# Designing a nanobody against a bacterial acetyltransferase

Target acetyltransferase sequence: MGEIERQLAERVRAACVQAALDAYEDAGLSGLCAEGRWEYTIGVLRRLDLEPLLAACAPEESGPEGRRPEGG

Starting nanobody sequence: QVQLQESGGGLVQPGGSLRLSCAASGRTISNSLASWFRQAPGKEREFVAVASSDNGFRFYADSVQGRFTVSRDDAKNTVYLQMNSLKPEDTAVYYCAIYFVGNSRDRELYWGQGTQVTVSS

A model of the two together, with the target as the first chain:
Amino acid sequence: MGEIERQLAERVRAACVQAALDAYEDAGLSGLCAEGRWEYTIGVLRRLDLEPLLAACAPEESGPEGRRPEGG
Amino acid sequence: QVQLQESGGGLVQPGGSLRLSCAASGRTISNSLASWFRQAPGKEREFVAVASSDNGFRFYADSVQGRFTVSRDDAKNTVYLQMNSLKPEDTAVYYCAIYFVGNSRDRELYWGQGTQVTVSS
């Protein structure tokens, strides 16, 4: 199993869970009922920016390119 | 200090319209959820509508869906509630509330003082 694949999967799950928890709480504090909190949370998840997650899972890269230039 | 000032309330006949304004000062309302609540005599404060700062998210209580429209003008640091087809059941004090989204150390909900809306024949 690929180490990079495993790291990315873990980071995506963590980011989604954290974004959902934050959005659900923010909506609740703003007065939304459960239906509204759900709609807001799903909207946040659909717009979640994945680029920072992809960049963070390139540990063998030493520049901003995000490539795997190393032989191996 | 963040301060919210509502205006635009008053006495109106059933079927009439009013537009409420909520002017914020002390902080820009970008990156926020702006809500309207109302409280009728003898009842608990209830949610009316919310608008997010961007991406167009809007959500309304069932009782006002199709009659009220929430909007915001972030350049003027102001939130609005357009109320059409008003009914006696809409009589209440209306409150503006703003929740700032982000890495705040405190989760803060700021409230205005309220503006009275009375719908009566």

The site is largely helical, with an acidic stretch (target D22, E25 and D26) followed by L29, S30 and a G31–L32–C33 loop, then E35, G36, E39, Y40 and R47. Both chains are numbered sequentially, without an antibody numbering scheme.

Nothing here is measured: all structures and effects on binding are model predictions. Each trial modifies the parent, the best design so far.

## Trial 1: S35L

Problem: How does S35L alter recognition of the target?

Solution: Predicted recognition worsens sharply. Binder S35, in CDR1, hydrogen-bonds to the backbone of target S30. Leucine is bulkier and lacks the hydroxyl, which may explain why no reliable binding mode emerges.

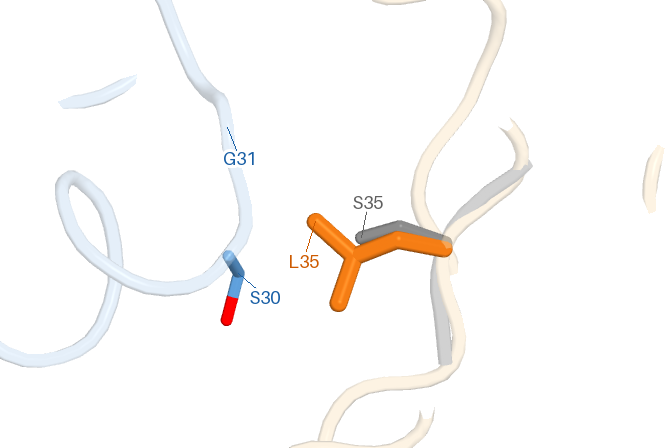
S35L overlaid on the parent's pose near target S30 and G31, with the old side chain gray, the new one orange and target residues blue. Dashes in these pictures mark polar contacts in a single prediction; the description keeps to bonds found in a majority of the models.

## Trial 2: Y99V

Problem: Evaluate Y99V against the parent.

Solution: It probably outperforms the parent by far, and is carried forward. In CDR3, tyrosine hydrogen-bonds to target D26 and contacts L29, whereas valine rests against L29 and S30. The smaller side chain may let the binder settle closer: its D54 and G102 gain backbone hydrogen bonds to target R47 and D26 respectively, and its R107 gains a salt bridge to D22.

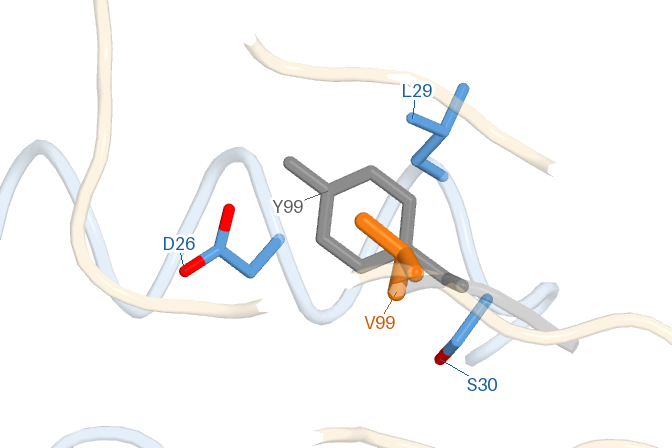
Y99V beside target D26, L29 and S30.

## Trial 3: N55D/V99Y

Problem: Describe the change in predicted affinity with N55D/V99Y.

Solution: Predicted affinity falls. D55 in CDR2 adds a salt bridge to target R47, and tyrosine regains its bond to D26, but both new backbone hydrogen bonds disappear. Given trial 2, tyrosine is the likelier cause.

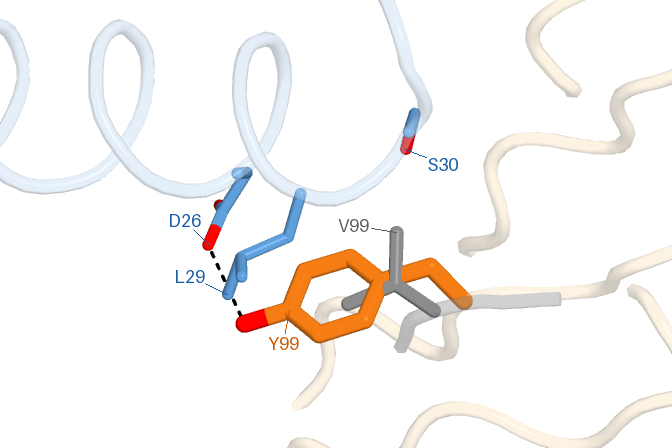
V99Y beside target D26, L29 and S30.

## Trial 4: D54G/L109P

Problem: Rate D54G/L109P as positive, negative or null for affinity.

Solution: Null, most likely, so the parent stays. Glycine in CDR2 gives up the backbone bond to target R47, while proline in CDR3 preserves leucine's nonpolar contact with L29. Binder G102 loses its bond to target D26, perhaps offset by a salt bridge from binder R107 to E25.

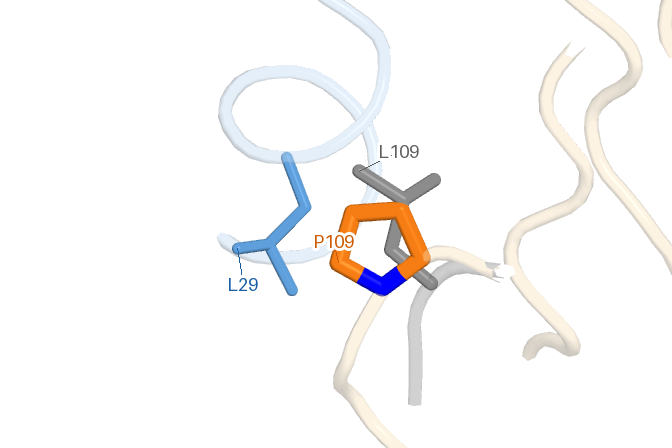
L109P beside target L29.

## Trial 5: S35H

Problem: Is binding lost with S35H?

Solution: Yes, predicted binding declines steeply, and the model cannot place the binder with confidence. Histidine can form hydrogen bonds yet fares like leucine, suggesting that only a small side chain fits against the backbone of target S30.

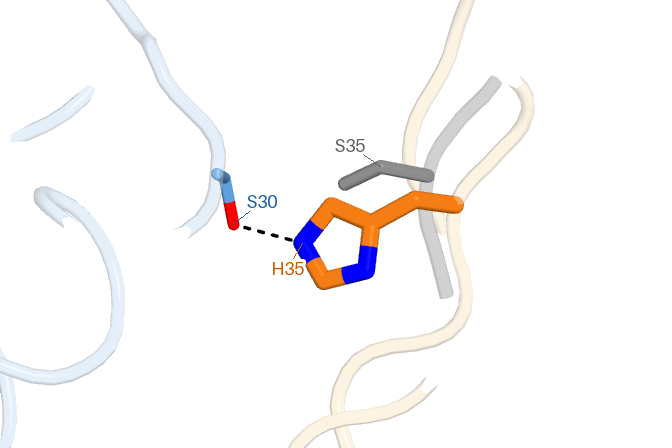
S35H beside target S30.

## Trial 6: S104I/R107Y

Problem: Does S104I/R107Y make the binder stick better?

Solution: No, predicted binding is much worse. In CDR3, serine only grazes target Q18 and D22, and isoleucine finds no lasting partner. Tyrosine still lies against target E25 and L29 but cannot reproduce arginine's salt bridges to D22 and D26. Losing positive charge beside these acids is a plausible cause.

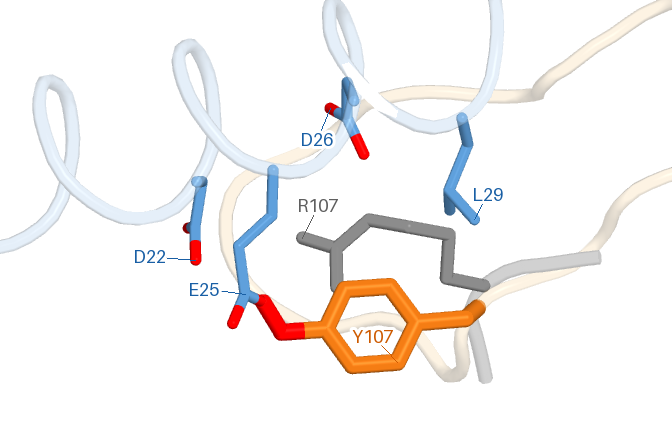
R107Y among target D22, E25, D26 and L29.

## Trial 7: F59L/S104R

Problem: How does F59L/S104R alter recognition?

Solution: Predicted recognition worsens greatly. Binder F59, in CDR2, covers target L32, C33, E35, G36 and E39, while leucine reaches only L32. R104 adds a salt bridge to target D22, apparently too little to compensate for losing the ring's broad surface.

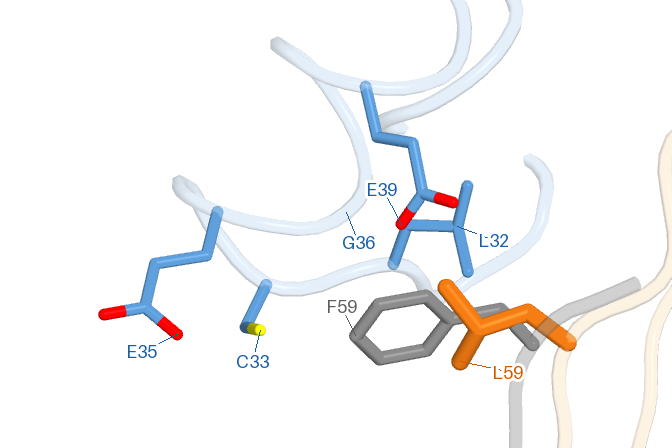
F59L near target L32, C33, E35, G36 and E39.

## Trial 8: S104A

Problem: Evaluate S104A against the parent.

Solution: It probably matches the parent and is not kept. Serine's faint contacts with target Q18 and D22 vanish, as does binder D54's bond to R47. Neither seems essential.

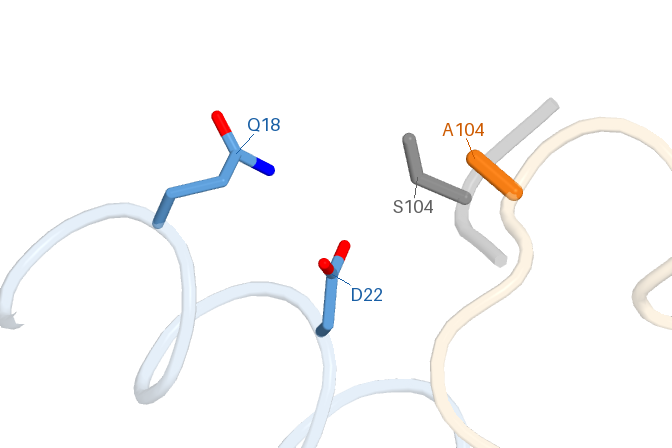
S104A near target Q18 and D22.

## Trial 9: V101Y/G102A

Problem: What happens to predicted affinity with V101Y/G102A?

Solution: Predicted affinity falls. In the parent's CDR3, V101 sits against target D26 and G102 bonds to it through the backbone. Tyrosine merely brushes D26 and Y40, and alanine brushes D22 and D26. Added bulk at either position may push the loop away.

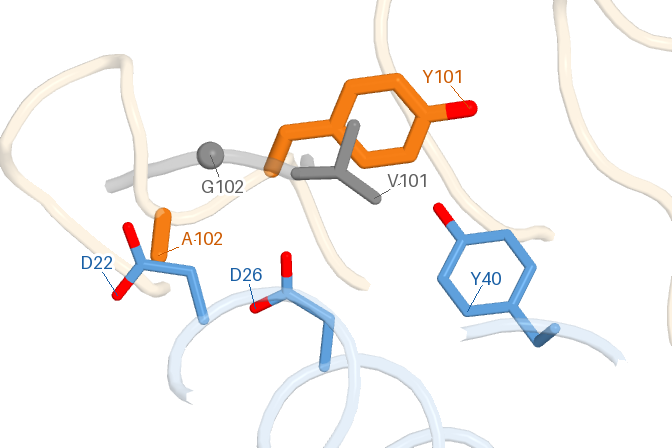
V101Y/G102A near target D22, D26 and Y40.

## Trial 10: F59L/V99L

Problem: Rate F59L/V99L as positive, negative or null for affinity.

Solution: Strongly negative, most likely. L59 again reaches only target L32. L99 contacts target D26 and L29 instead of L29 and S30, and the backbone bonds of binder D54 and G102 disappear. Both replacements may contribute.

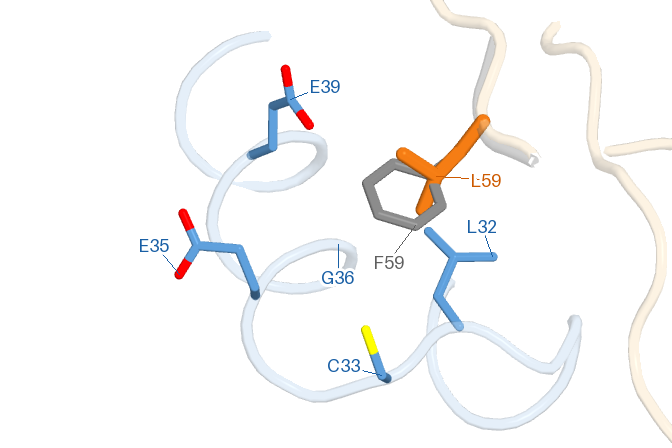
F59L near target L32, C33, E35, G36 and E39.

## Trial 11: F59Y

Problem: Is binding lost with F59Y?

Solution: No, predicted binding is preserved, and the parent stays. Tyrosine loses target E35 but still covers L32, C33, G36 and E39. The ring appears to be what counts, with no net benefit from the hydroxyl.

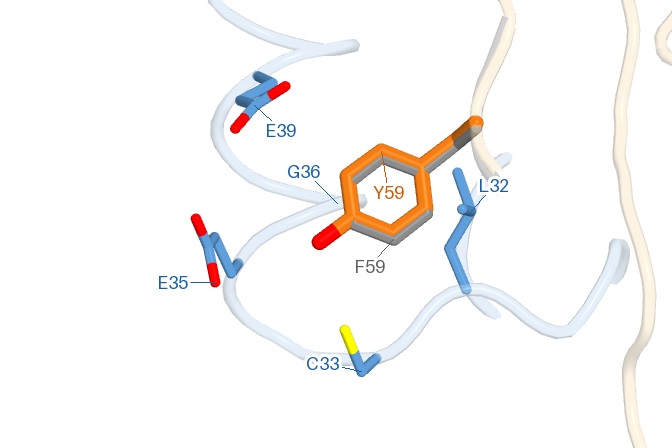
F59Y near target L32, C33, E35, G36 and E39.

## Trial 12: V50Y/F59M

Problem: Does V50Y/F59M make the binder stick better?

Solution: No, predicted binding is far weaker. Flexible methionine retains only target L32 and G36 from the ring's patch. Tyrosine in CDR2 extends valine's contact with L32 to target S30 and Y40, but may crowd its neighbours: binder L33 leaves S30 and binder F57 leaves L32.

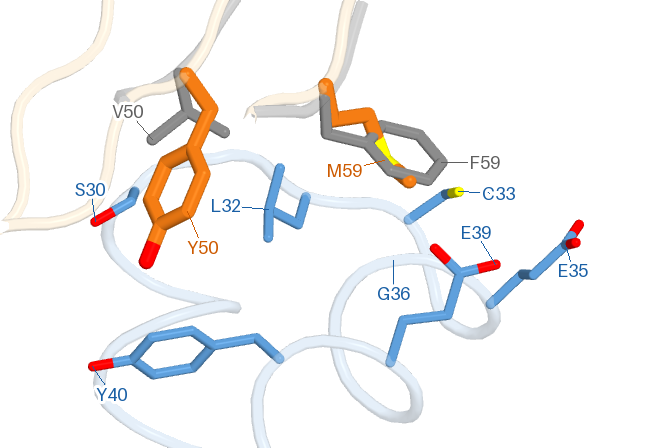
V50Y/F59M around target S30, L32, G36 and Y40.

## Trial 13: F59L/F100W/G102H

Problem: How does F59L/F100W/G102H alter recognition?

Solution: Predicted recognition worsens markedly. L59 keeps only target L32. In CDR3, W100 loses phenylalanine's faint contact with target D26, and H102 loses glycine's backbone bond to it. Every trial containing F59L has fared badly, though none tests it alone.

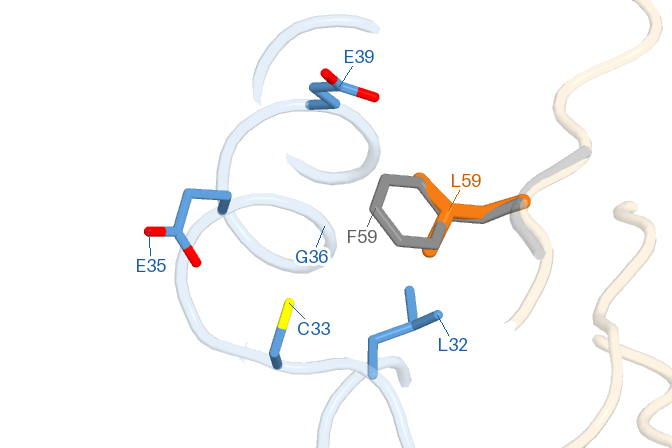
F59L near target L32, C33, E35, G36 and E39.

## Trial 14: F59W/L109P

Problem: Evaluate F59W/L109P against the parent.

Solution: It probably outperforms the parent, and both replacements are carried forward. Tryptophan covers the same target residues as phenylalanine, proline stays against L29, and binder V99 gains contact with D26. The larger ring may pack more fully, but its effect cannot be separated from proline's.

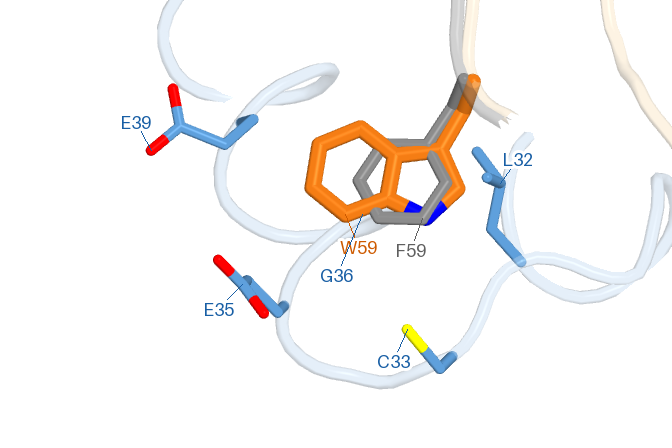
F59W near target L32, C33, E35, G36 and E39.

## Trial 15: N55S/F100Y/N103L

Problem: Describe the change in predicted affinity with N55S/F100Y/N103L.

Solution: Predicted affinity rises, making this the new parent. The replaced positions reveal little: S55 still meets target R47, Y100 still skims D26, and L103, like asparagine, has no stable partner. However, binder R105 gains salt bridges to target D22 and E25, while R107 loses those to D22 and D26 and G102 loses its backbone bond. A rearranged CDR3 may explain the gain, but no single replacement can be credited.

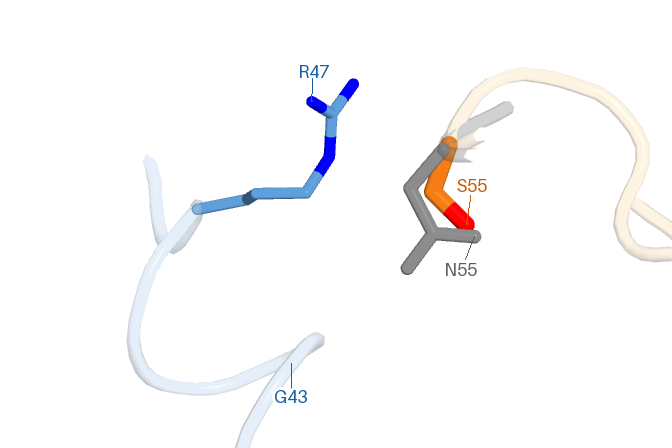
N55S near target G43 and R47.

## Trial 16: V50N

Problem: Rate V50N as positive, negative or null for affinity.

Solution: Null, most likely, so valine stays. Asparagine keeps the contact with target L32 and adds a hydrogen bond to S30. The cost of stripping water from its amide may cancel that benefit.

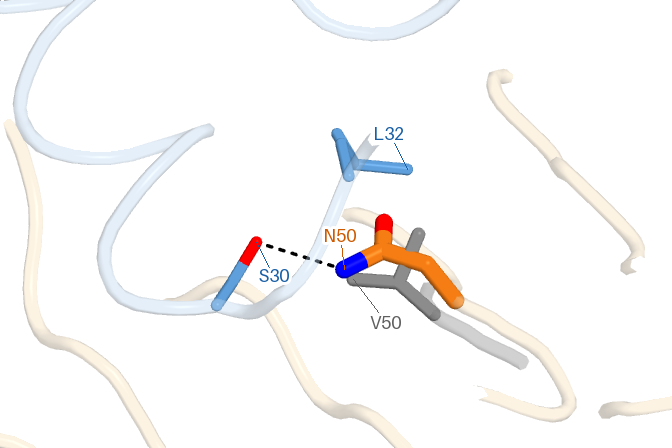
V50N beside target S30 and L32.

## Trial 17: D54G/W59F/R105D

Problem: Is binding lost with D54G/W59F/R105D?

Solution: Yes, predicted binding declines. G54 drops a marginal contact with target R47, and F59 covers the same patch with a smaller ring. D105 loses arginine's salt bridges to target D22, E25 and D26, and probably repels these acids. Binder R107 bridges to D22 and D26 again, which may soften the loss.

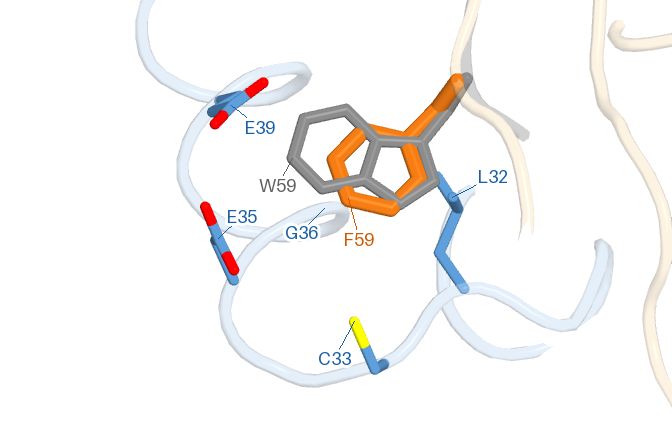
W59F near target L32, C33, E35, G36 and E39.

## Trial 18: S55M/F57P/V99D

Problem: Does S55M/F57P/V99D make the binder stick better?

Solution: No, predicted binding is much worse, with no dependable pose. Methionine adds bulk beside target R47, proline removes a CDR2 ring lying against L32, E39 and Y40, and aspartate brings negative charge next to D26 and nonpolar L29. Any of these could be responsible.

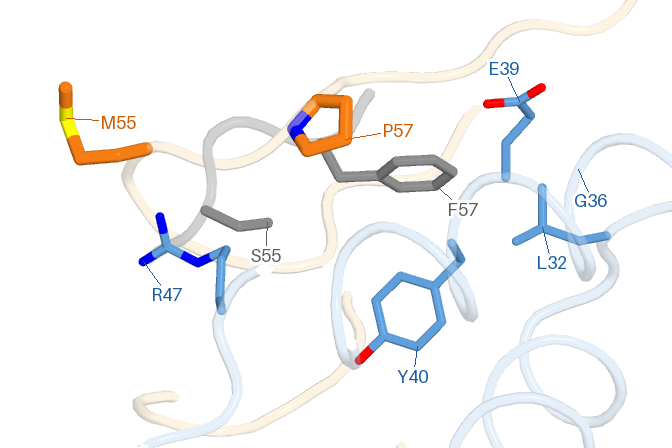
S55M/F57P overlaid on the parent's pose near target L32, E39, Y40 and R47.

## Trial 19: Y100G

Problem: How does Y100G alter recognition?

Solution: Predicted recognition worsens. Both residues only skim target D26, so the effect seems indirect. Binder R105 loses its salt bridge to target D22 and framework F47 leaves L32, despite some new contacts elsewhere. Glycine may loosen a loop that the aromatic residue supports.

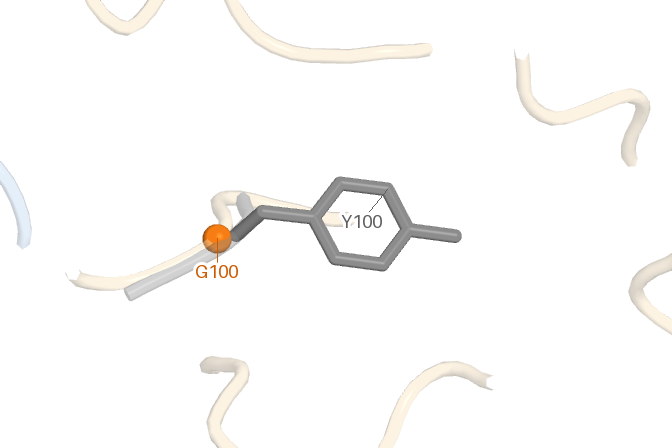
Y100G, with no target residue close enough to be drawn.

## What the target wants from a binder

The best design comes from trial 15 and carries N55S/F59W/Y99V/F100Y/N103L/L109P. It has a confidently modelled interface and is predicted to bind far better than the starting nanobody.

Final sequence: QVQLQESGGGLVQPGGSLRLSCAASGRTISNSLASWFRQAPGKEREFVAVASSDSGFRWYADSVQGRFTVSRDDAKNTVYLQMNSLKPEDTAVYYCAIVYVGLSRDREPYWGQGTQVTVSS

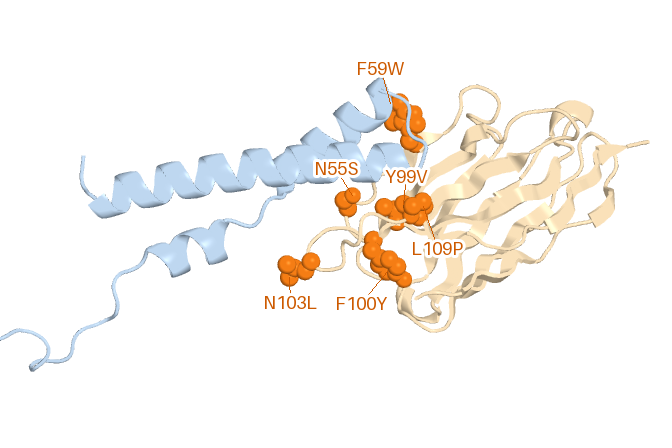
The final complex, with the target pale blue, the binder pale orange and side chains that differ from the start as orange spheres.

Around the target's G31–L32–C33 loop, the predictions favor broad nonpolar packing. Binder position 59 appears to need an aromatic ring, with tryptophan in the best design and tyrosine about equal to phenylalanine. Binder F37, F47, V50 and F57 complete this surface, although asparagine is tolerated at 50.

Near target L29 and S30, the predictions favor compact side chains: serine at binder 35 for its hydrogen bond, and valine at 99. Facing target D22, E25 and D26, they favor arginines at binder 105 and 107, in a loop that keeps V101, G102 and an aromatic residue at 100.

The predictions argue against bulk at binder 35 and tyrosine at 99, and against glycine at 100. Less certainly, since these changes come in combinations, they disfavor leucine or methionine at 59, larger residues at 101 and 102, and acidic residues facing the target's acids. An added hydrogen bond or salt bridge does not guarantee better predicted binding, especially when packing is lost elsewhere.